# Substitutions in a minibinder against pyridoxamine 5'-phosphate oxidase

The target is pyridoxamine 5'-phosphate oxidase from Halobacteria.

Target sequence: MMECLDREEIDKMLVRKGIGTLAMVDGKQPYSIPISFGYDPEQMVCTIQWGKGDGSQKDQAIESNSNVCLTVYEQDIDDEEVWRSIVITGEIYEIEEENEERAYASLASNAEFPTDVGVWGVPFEDVEFRLFGLSTENCTGRKFASKYNGWG

Starting binder sequence: RLYFEDLSPHAQTALVAVYRRYRREGNDEKAEFDYEEEETDDSKIFTVRAGGVTYRVTIDKDGRISVERLN

Here is the predicted structure of the unmutated complex.
Amino acid sequence: MMECLDREEIDKMLVRKGIGTLAMVDGKQPYSIPISFGYDPEQMVCTIQWGKGDGSQKDQAIESNSNVCLTVYEQDIDDEEVWRSIVITGEIYEIEEENEERAYASLASNAEFPTDVGVWGVPFEDVEFRLFGLSTENCTGRKFASKYNGWG
Amino acid sequence: RLYFEDLSPHAQTALVAVYRRYRREGNDEKAEFDYEEEETDDSKIFTVRAGGVTYRVTIDKDGRISVERLN
């Protein structure tokens, strides 16, 4: 059984889930990584942060093509056979200085950072950090249940 | 020295917010960072130091973050 999520359900899920998979295009090559994000339901914007690495594929990809896809999923807390997913498409953009405090607020309240291997073993002061926004105006949410009924 | 992978999520957020402000203010980009964390009933407070500059970062229960230069 599959149902569509409405906007309220999408916003609630994005507020409680701060990890997803960000897909990008590096030339003609699809490229995706796990990322941590914050979400501001009032602005309908995800905040994404990462450290710029030497020869980083993610930085090269978005600089050549800012179109991205963020996918988030979760298992229902009350029913392990129920799942939800959200697929967000749009153009990622760098957050301007006047919006940084609000963006960091969404990260602080929501995000759970995956390890960014591009900055492992690099002293914190040597990392160039980038802060991005992604609008959730163009997204779809789905809820589905996989009930397995074996042979009789 | 501090490494990004050794920080908690809240510490990462606080330190990166300070890092961006520190560089924007034209300070020594090679200075080492350190910090201390304090938790209250209503917020987490980070005292972040780099290059002789000290910042206080407050993250409250609602996720609101503020960065204040102390010197």
């Amino acid at each position: 059984m599959m149902e569509c999520l409405d906007r309220e359900e999408i916003d609630k899920m994005l507020v409680r889930k701060g990890i997803g998979t960000l897909a990008m295009v590096d030339g003609k090559q699809p490229y995706s990584i796990p990322i941590s994000f914050g979400y501001d339901p009032e602005q309908m914007v995800c905040t994404i942060q990462w450290g710029k690495g030497d020869g980083s594929q993610k930085d090269q990809a978005i600089e050549s093509n800012s179109n991205v896809c963020l996918t988030v999923y979760e298992q229902d807390i009350d029913d392990e056979e129920v799942w939800r997913s959200i697929v967000i498409t749009g153009e990622i953009y760098e957050i301007e200085e006047e919006n940084e405090e609000r963006a960091y607020a969404s990260l602080a309240s929501n995000a759970e950072f995956p390890t960014d291997v591009g900055v492992w073993g690099v002293p914190f002061e040597d990392v160039e950090f980038r802060l991005f926004g992604l609008s959730t105006e163009n997204c779809t949410g789905r809820k589905f249940a996989s009930k397995y009924n074996g042979w009789g | 020295r501090l490494y990004f992978e050794d920080l908690s999520p809240h510490a990462q957020t606080a330190l990166v917010a300070v890092y961006r402000r520190y560089r924007r203010e034209g300070n020594d980009e090679k200075a080492e960072f350190d910090y201390e964390e304090e938790e209250t009933d209503d917020s987490k407070i980070f005292t972040v130091r780099a290059g002789g500059v000290t910042y206080r970062v407050t993250i409250d229960k609602d996720g609101r973050i503020s960065v204040e230069r102390l010197n």

All structures and binding effects described here are computed, and none is measured.

1. The first variant carries Glu5Tyr, in the binder's N-terminal loop, where Glu5 rests against target Trp120 and hydrogen-bonds to the backbone of Gly121. The substitution is predicted to diminish binding and is dropped. The variant cannot be placed reliably on the target, but a bulky ring may be unable to reproduce the glutamate's hydrogen bond.

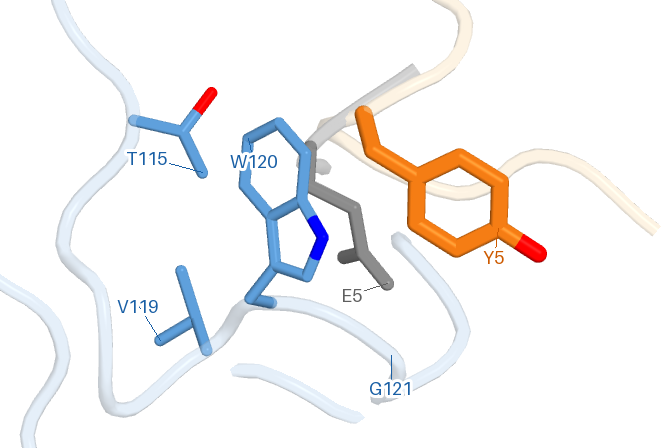
Glu5Tyr, with the old side chain in gray, the new one in orange, and target Thr115, Val119, Trp120 and Gly121 in blue. Dashes in these pictures mark polar contacts in a single prediction; the discussion ignores those that don't recur across predictions.

2. Leu15Asp and Glu32Tyr come together. Leu15, in the binder's helix, touches target Phe124, while loop residue Glu32 lies against the similarly charged target Glu125. The pair scores far below the starting design and is discarded. No dependable binding geometry emerges. Putting a charge against an aromatic ring is a likely cause, though the two effects cannot be separated.

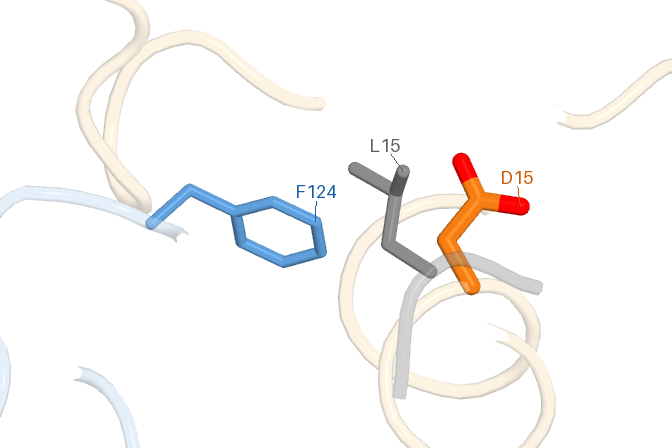
Leu15Asp beside target Phe124.

3. Val53Ile enlarges a residue in the binder's third strand that has no lasting contact with the target. Predicted binding is essentially unchanged, so valine stays. Isoleucine is also out of reach, which probably explains the result, although binder Gln12 gains a contact with target Pro114.

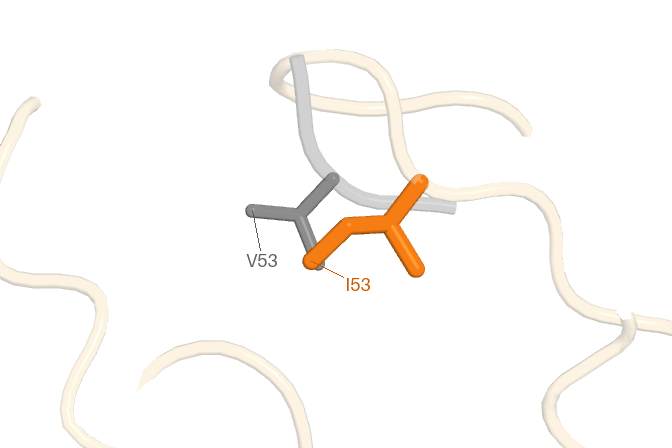
Val53Ile, with no target residue near enough to draw.

4. This variant combines Gln12Val in the helix with Ile65Tyr in the fourth strand. Gln12 touches target Phe113, and Ile65 meets Tyr104 and Ala105 on a target helix. The pair is predicted to be tolerated, without benefit, and is not kept. Val12 contacts target Pro114 instead, Tyr65 adds target Ala108, and binder Pro9 gains target Glu112 and Pro114. Binder Tyr19, however, loses its hydrogen bond to the backbone of target Val127, so gains and losses may cancel.

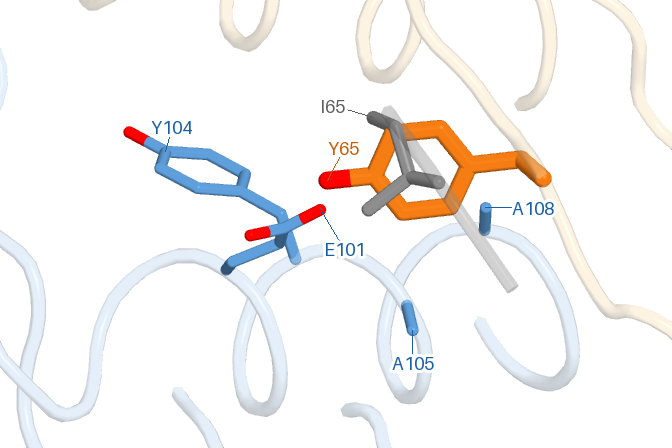
Ile65Tyr with target Glu101, Tyr104, Ala105 and Ala108.

5. Tyr3Trp and Phe33His alter two aromatic residues. Tyr3, in the N-terminal loop, lies along target Gly121, Val122 and Pro123, and Phe33, in the first strand, leans on target Phe124. Together they are predicted to be severely damaging, and the starting design stands. The modelled complex is too uncertain to give new contacts. Tryptophan may be too large for its site, histidine too polar for its own, or both.

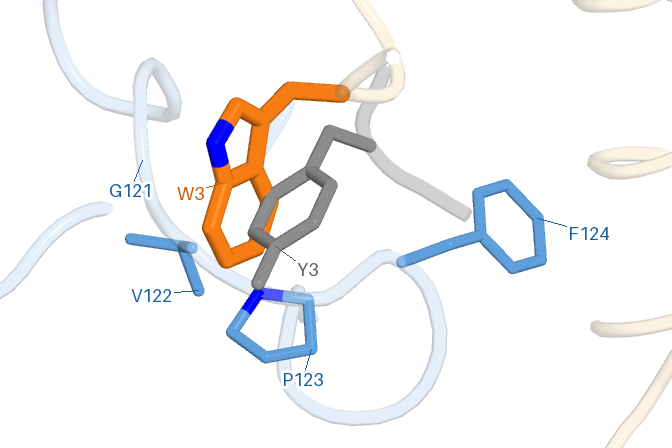
Tyr3Trp, with the variant overlaid on the earlier design's pose, near target Gly121, Val122, Pro123 and Phe124.

6. Next, Ala31Thr accompanies Ile65Ala. Loop residue Ala31 only grazes target Glu125, while Ile65 sits against target Tyr104 and Ala105. The variant scores about level with the starting design and is set aside. Both new residues make only faint contact. Binder Glu32 stops leaning on target Glu125, and binder Lys30 forms a salt bridge with target Asp126. Either the bulk of Ile65 matters little, or these shifts compensate for its loss.

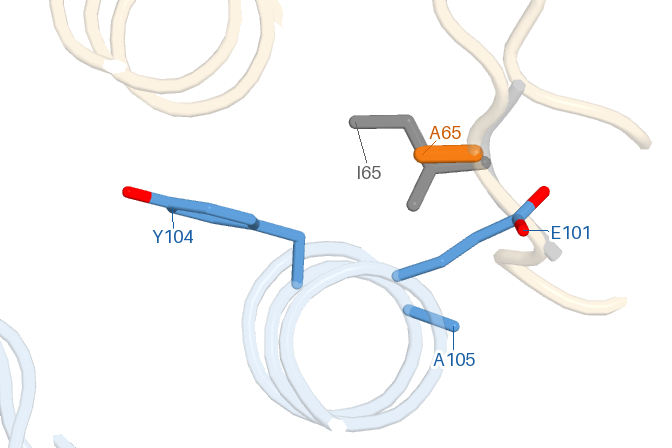
Ile65Ala with target Glu101, Tyr104 and Ala105.

7. Gly63Asn adds a side chain in the fourth strand, where glycine just brushes target Ala105, Ala108 and Ser109. It is predicted to boost binding, and this variant becomes the best design so far. Asn63 now rests against target Ser109. A small polar side chain plausibly fills a gap here while suiting the serine's hydroxyl group.

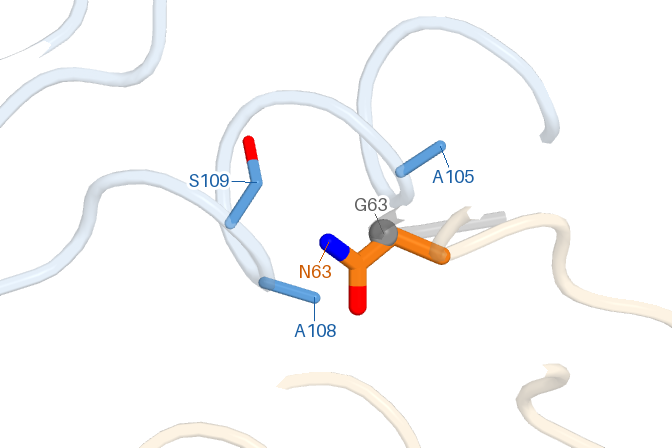
Gly63Asn facing target Ala105, Ala108 and Ser109.

8. Phe4Leu and Tyr19Lys each remove a ring. Loop residue Phe4 touches target Val119, Phe124 and Phe129. Tyr19, in the helix, touches the same phenylalanines and hydrogen-bonds to the backbone of target Val127. The variant scores above the best design so far, and both substitutions are kept. Leu4 retains the Phe129 contact. Lys19 lies along target Phe124 and Glu125 and hydrogen-bonds to their backbones and that of Val127, while binder Glu32 is no longer close to the charge of target Glu125. Lysine's flexible chain and ammonium tip probably suit the carbonyls of this acidic loop, though Leu4 may share the credit.

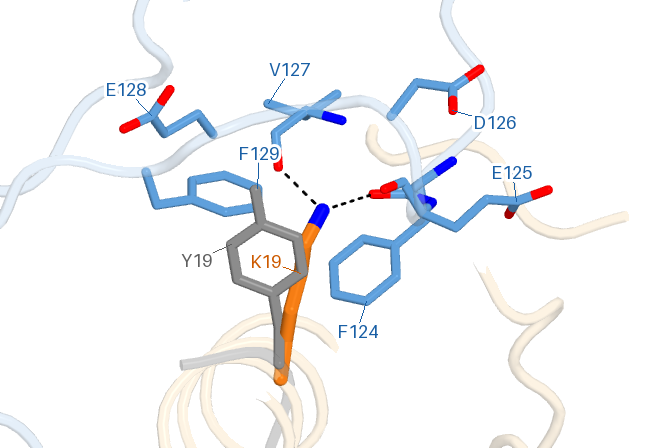
Tyr19Lys beside the target stretch from Phe124 to Phe129.

9. Leu2Ile is paired with Thr13Val. Leu2, in the N-terminal loop, forms a backbone-to-backbone hydrogen bond with target Phe124, and Thr13, in the helix, touches target Tyr104. The combination is predicted to be advantageous and is carried forward. Ile2 keeps the hydrogen bond and also nestles against Phe124, Val13 reaches target Tyr104, Leu107 and Ala108, and binder Arg23 meets target Glu128. Better nonpolar packing at either substituted site could explain the gain.

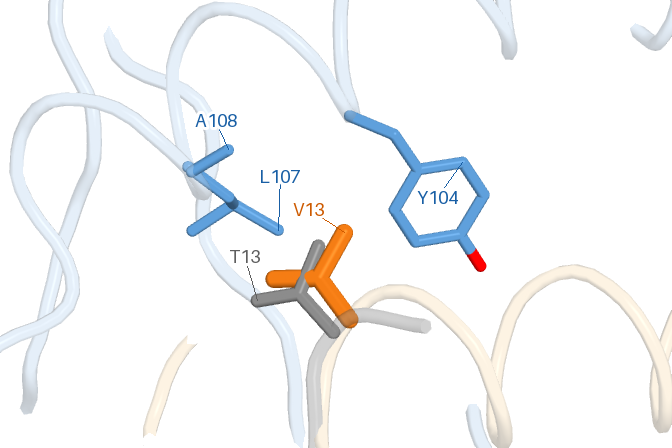
Thr13Val with target Tyr104, Leu107 and Ala108.

10. Phe33Trp enlarges one strand residue and Ile65Val trims another. At this stage Phe33 touches target Phe124, and Ile65 touches target Glu101, Tyr104 and Ala105. The pair is predicted to boost binding and joins the best design so far. Trp33 spans target Phe124 and Glu125, and binder Lys19 settles against Glu125. Val65 keeps only Tyr104, while binder Val13 loses target Ala108 and binder Val16 loses target Tyr104 and Phe124. The broader ring may cover the target loop better, but these mixed changes do not clearly explain the gain.

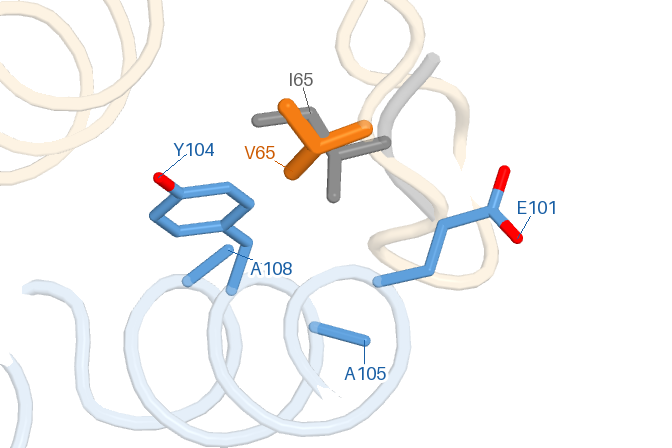
Ile65Val with target Glu101, Tyr104, Ala105 and Ala108.

11. Ser43Ala removes a hydroxyl from the second strand, at a position that does not engage the target. The substitution is predicted to be neutral and is not adopted. Alanine makes no persistent contact either, so the interface is probably unaffected.

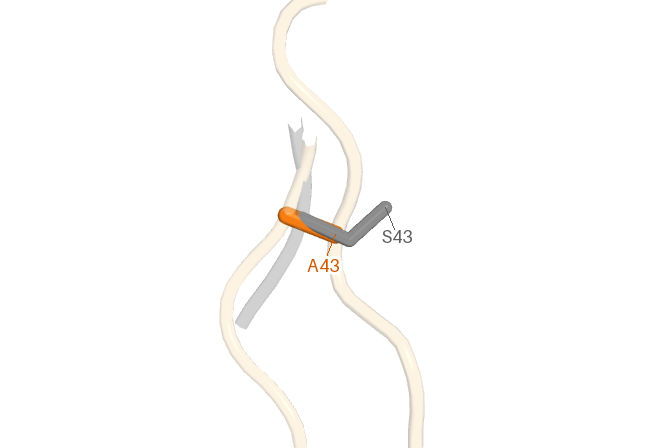
Ser43Ala, with no target residue close enough to show.

12. Leu15Val and Arg24Gly both fall in the helix. Leu15 touches target Phe124, and Arg24 forms salt bridges with target Glu97 and Glu100. This variant scores far below the best design so far and is rejected. Val15 still reaches Phe124, but Gly24 has no stable contact. The lost charge pairing is a likely cause, and glycine may also loosen the helix, although this variant alone cannot exclude a cost from valine.

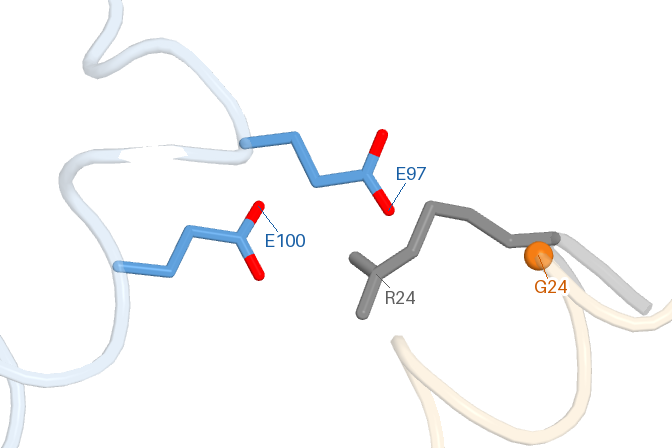
Arg24Gly opposite target Glu97 and Glu100.

13. Arg24Ser, by itself, replaces the same arginine that pairs with target Glu97 and Glu100. It is predicted to diminish binding, so arginine stays. Ser24 scarcely reaches Glu97, and a new contact between binder Val13 and target Phe113 does not make up the difference. Because this substitution comes alone, it more directly suggests that the acidic patch favors a long, positive side chain.

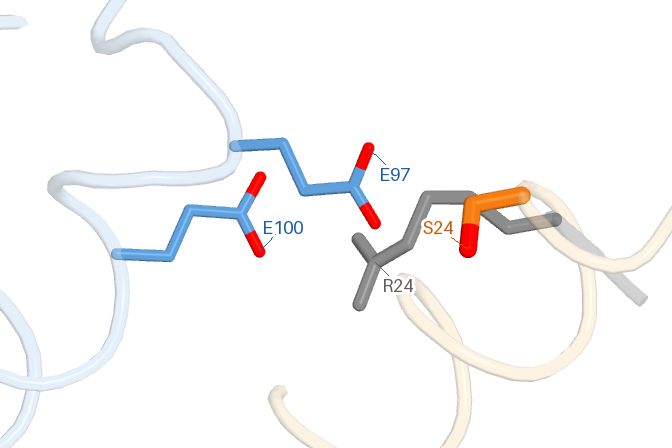
Arg24Ser opposite target Glu97 and Glu100.

14. Arg64Asp reverses a charge in the fourth strand, where the arginine has no regular partner on the target. Predicted binding hardly moves, and the substitution is left out. Asp64 merely skims target Ala105, so charge seems to matter little at this edge of the interface.

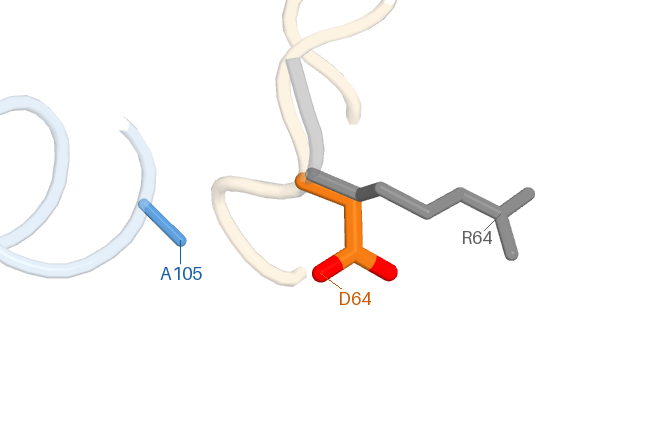
Arg64Asp near target Ala105.

15. Lys19Tyr restores an original helix residue, alongside Asn63Asp in the fourth strand. Lys19 hydrogen-bonds to the backbone of target Phe124, Glu125 and Val127, and Asn63 touches target Ala108 and Ser109. The pair is predicted to be damaging and is not retained. Asp63 has the same neighbors. Tyr19 touches target Phe124, Glu128 and Phe129 but hydrogen-bonds only to Val127. Binder Arg23 loses its salt bridge to target Glu128, although binder Arg1 and Lys30 pair with target Asp126. The result fits a preference for lysine at position 19, but adding aspartate near an acidic target may also carry a cost.

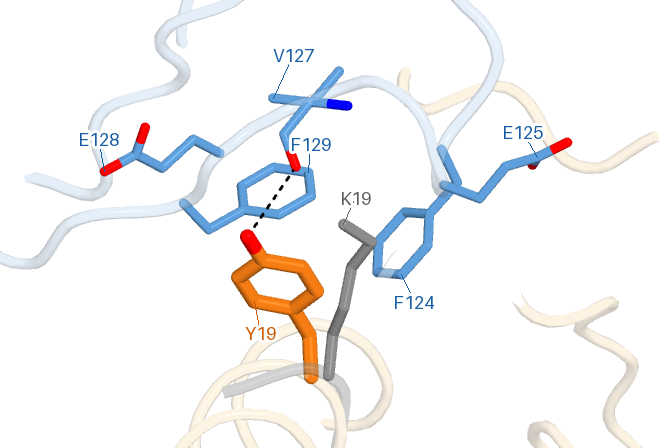
Lys19Tyr with target Phe124, Glu125, Val127, Glu128 and Phe129.

16. Leu15Val now comes with Arg20Asn, also in the helix. Leu15 touches target Phe124. Arg20 forms a salt bridge with target Glu100, hydrogen-bonds to Tyr104 and the Phe129 backbone, and lies against Phe129 and Leu131. The variant is predicted to be tolerated, with no gain, and is not kept. Val15 holds its contact, Asn20 preserves only the hydrogen bond to Tyr104, and binder Glu29 comes near the like charge of target Glu128. The contacts do not explain why these losses cost so little. The result does suggest that Arg24Gly was the main liability in variant 12.

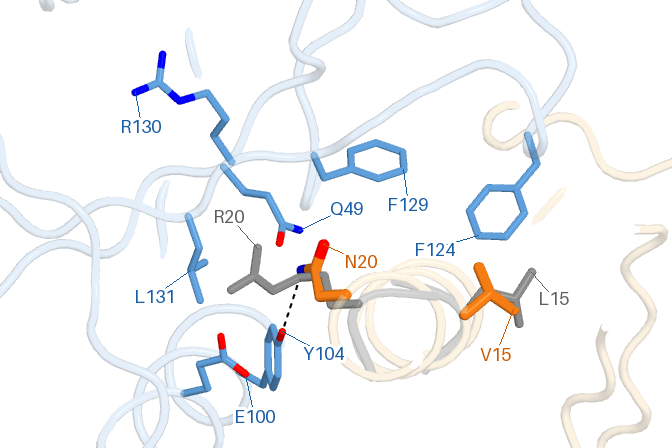
Arg20Asn and Leu15Val among target residues including Glu100, Tyr104, Phe124, Phe129 and Leu131.

The best design overall is variant 10, which carries Leu2Ile, Phe4Leu, Thr13Val, Tyr19Lys, Phe33Trp, Gly63Asn and Ile65Val. It scores far above the starting design, and its interface is predicted with confidence.

Final binder sequence: RIYLEDLSPHAQVALVAVKRRYRREGNDEKAEWDYEEEETDDSKIFTVRAGGVTYRVTIDKDNRVSVERLN

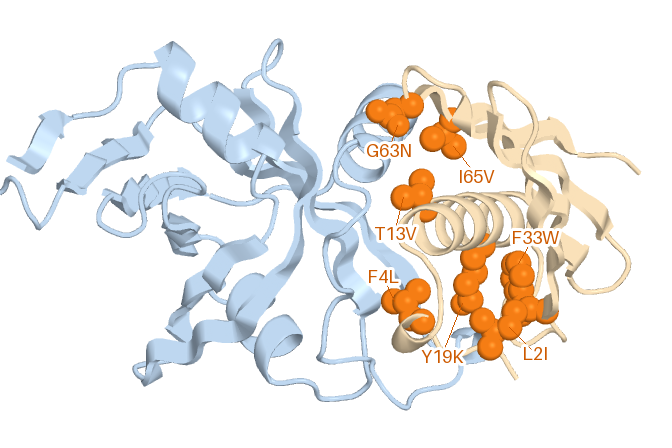
The whole final complex, with the target in pale blue, the binder in pale orange and the side chains that differ from the start as orange spheres.

Against this target, the predictions favor nonpolar cover around target Phe124 and Phe129, supplied by binder Ile2, Leu4, Leu15, Val16 and Trp33. They also favor long, positive side chains on the binder's helix: Lys19 for the backbone of the target's acidic loop, and Arg24 for target Glu97 and Glu100. Binder Arg20 makes extensive contacts but appears replaceable by asparagine. Along the target helix, the favored design places a small nonpolar residue at binder position 13 and a neutral polar one at 63, while position 65 accepts several sizes.

The predictions argue against shortening binder Arg24 or replacing Glu5 with tyrosine. They also caution against a negative charge at position 15, and against tryptophan at 3 combined with histidine at 33. The evidence is most direct for binder positions 5, 24 and 63, which were changed alone, while the other preferences are inferred from paired substitutions and modelled contacts.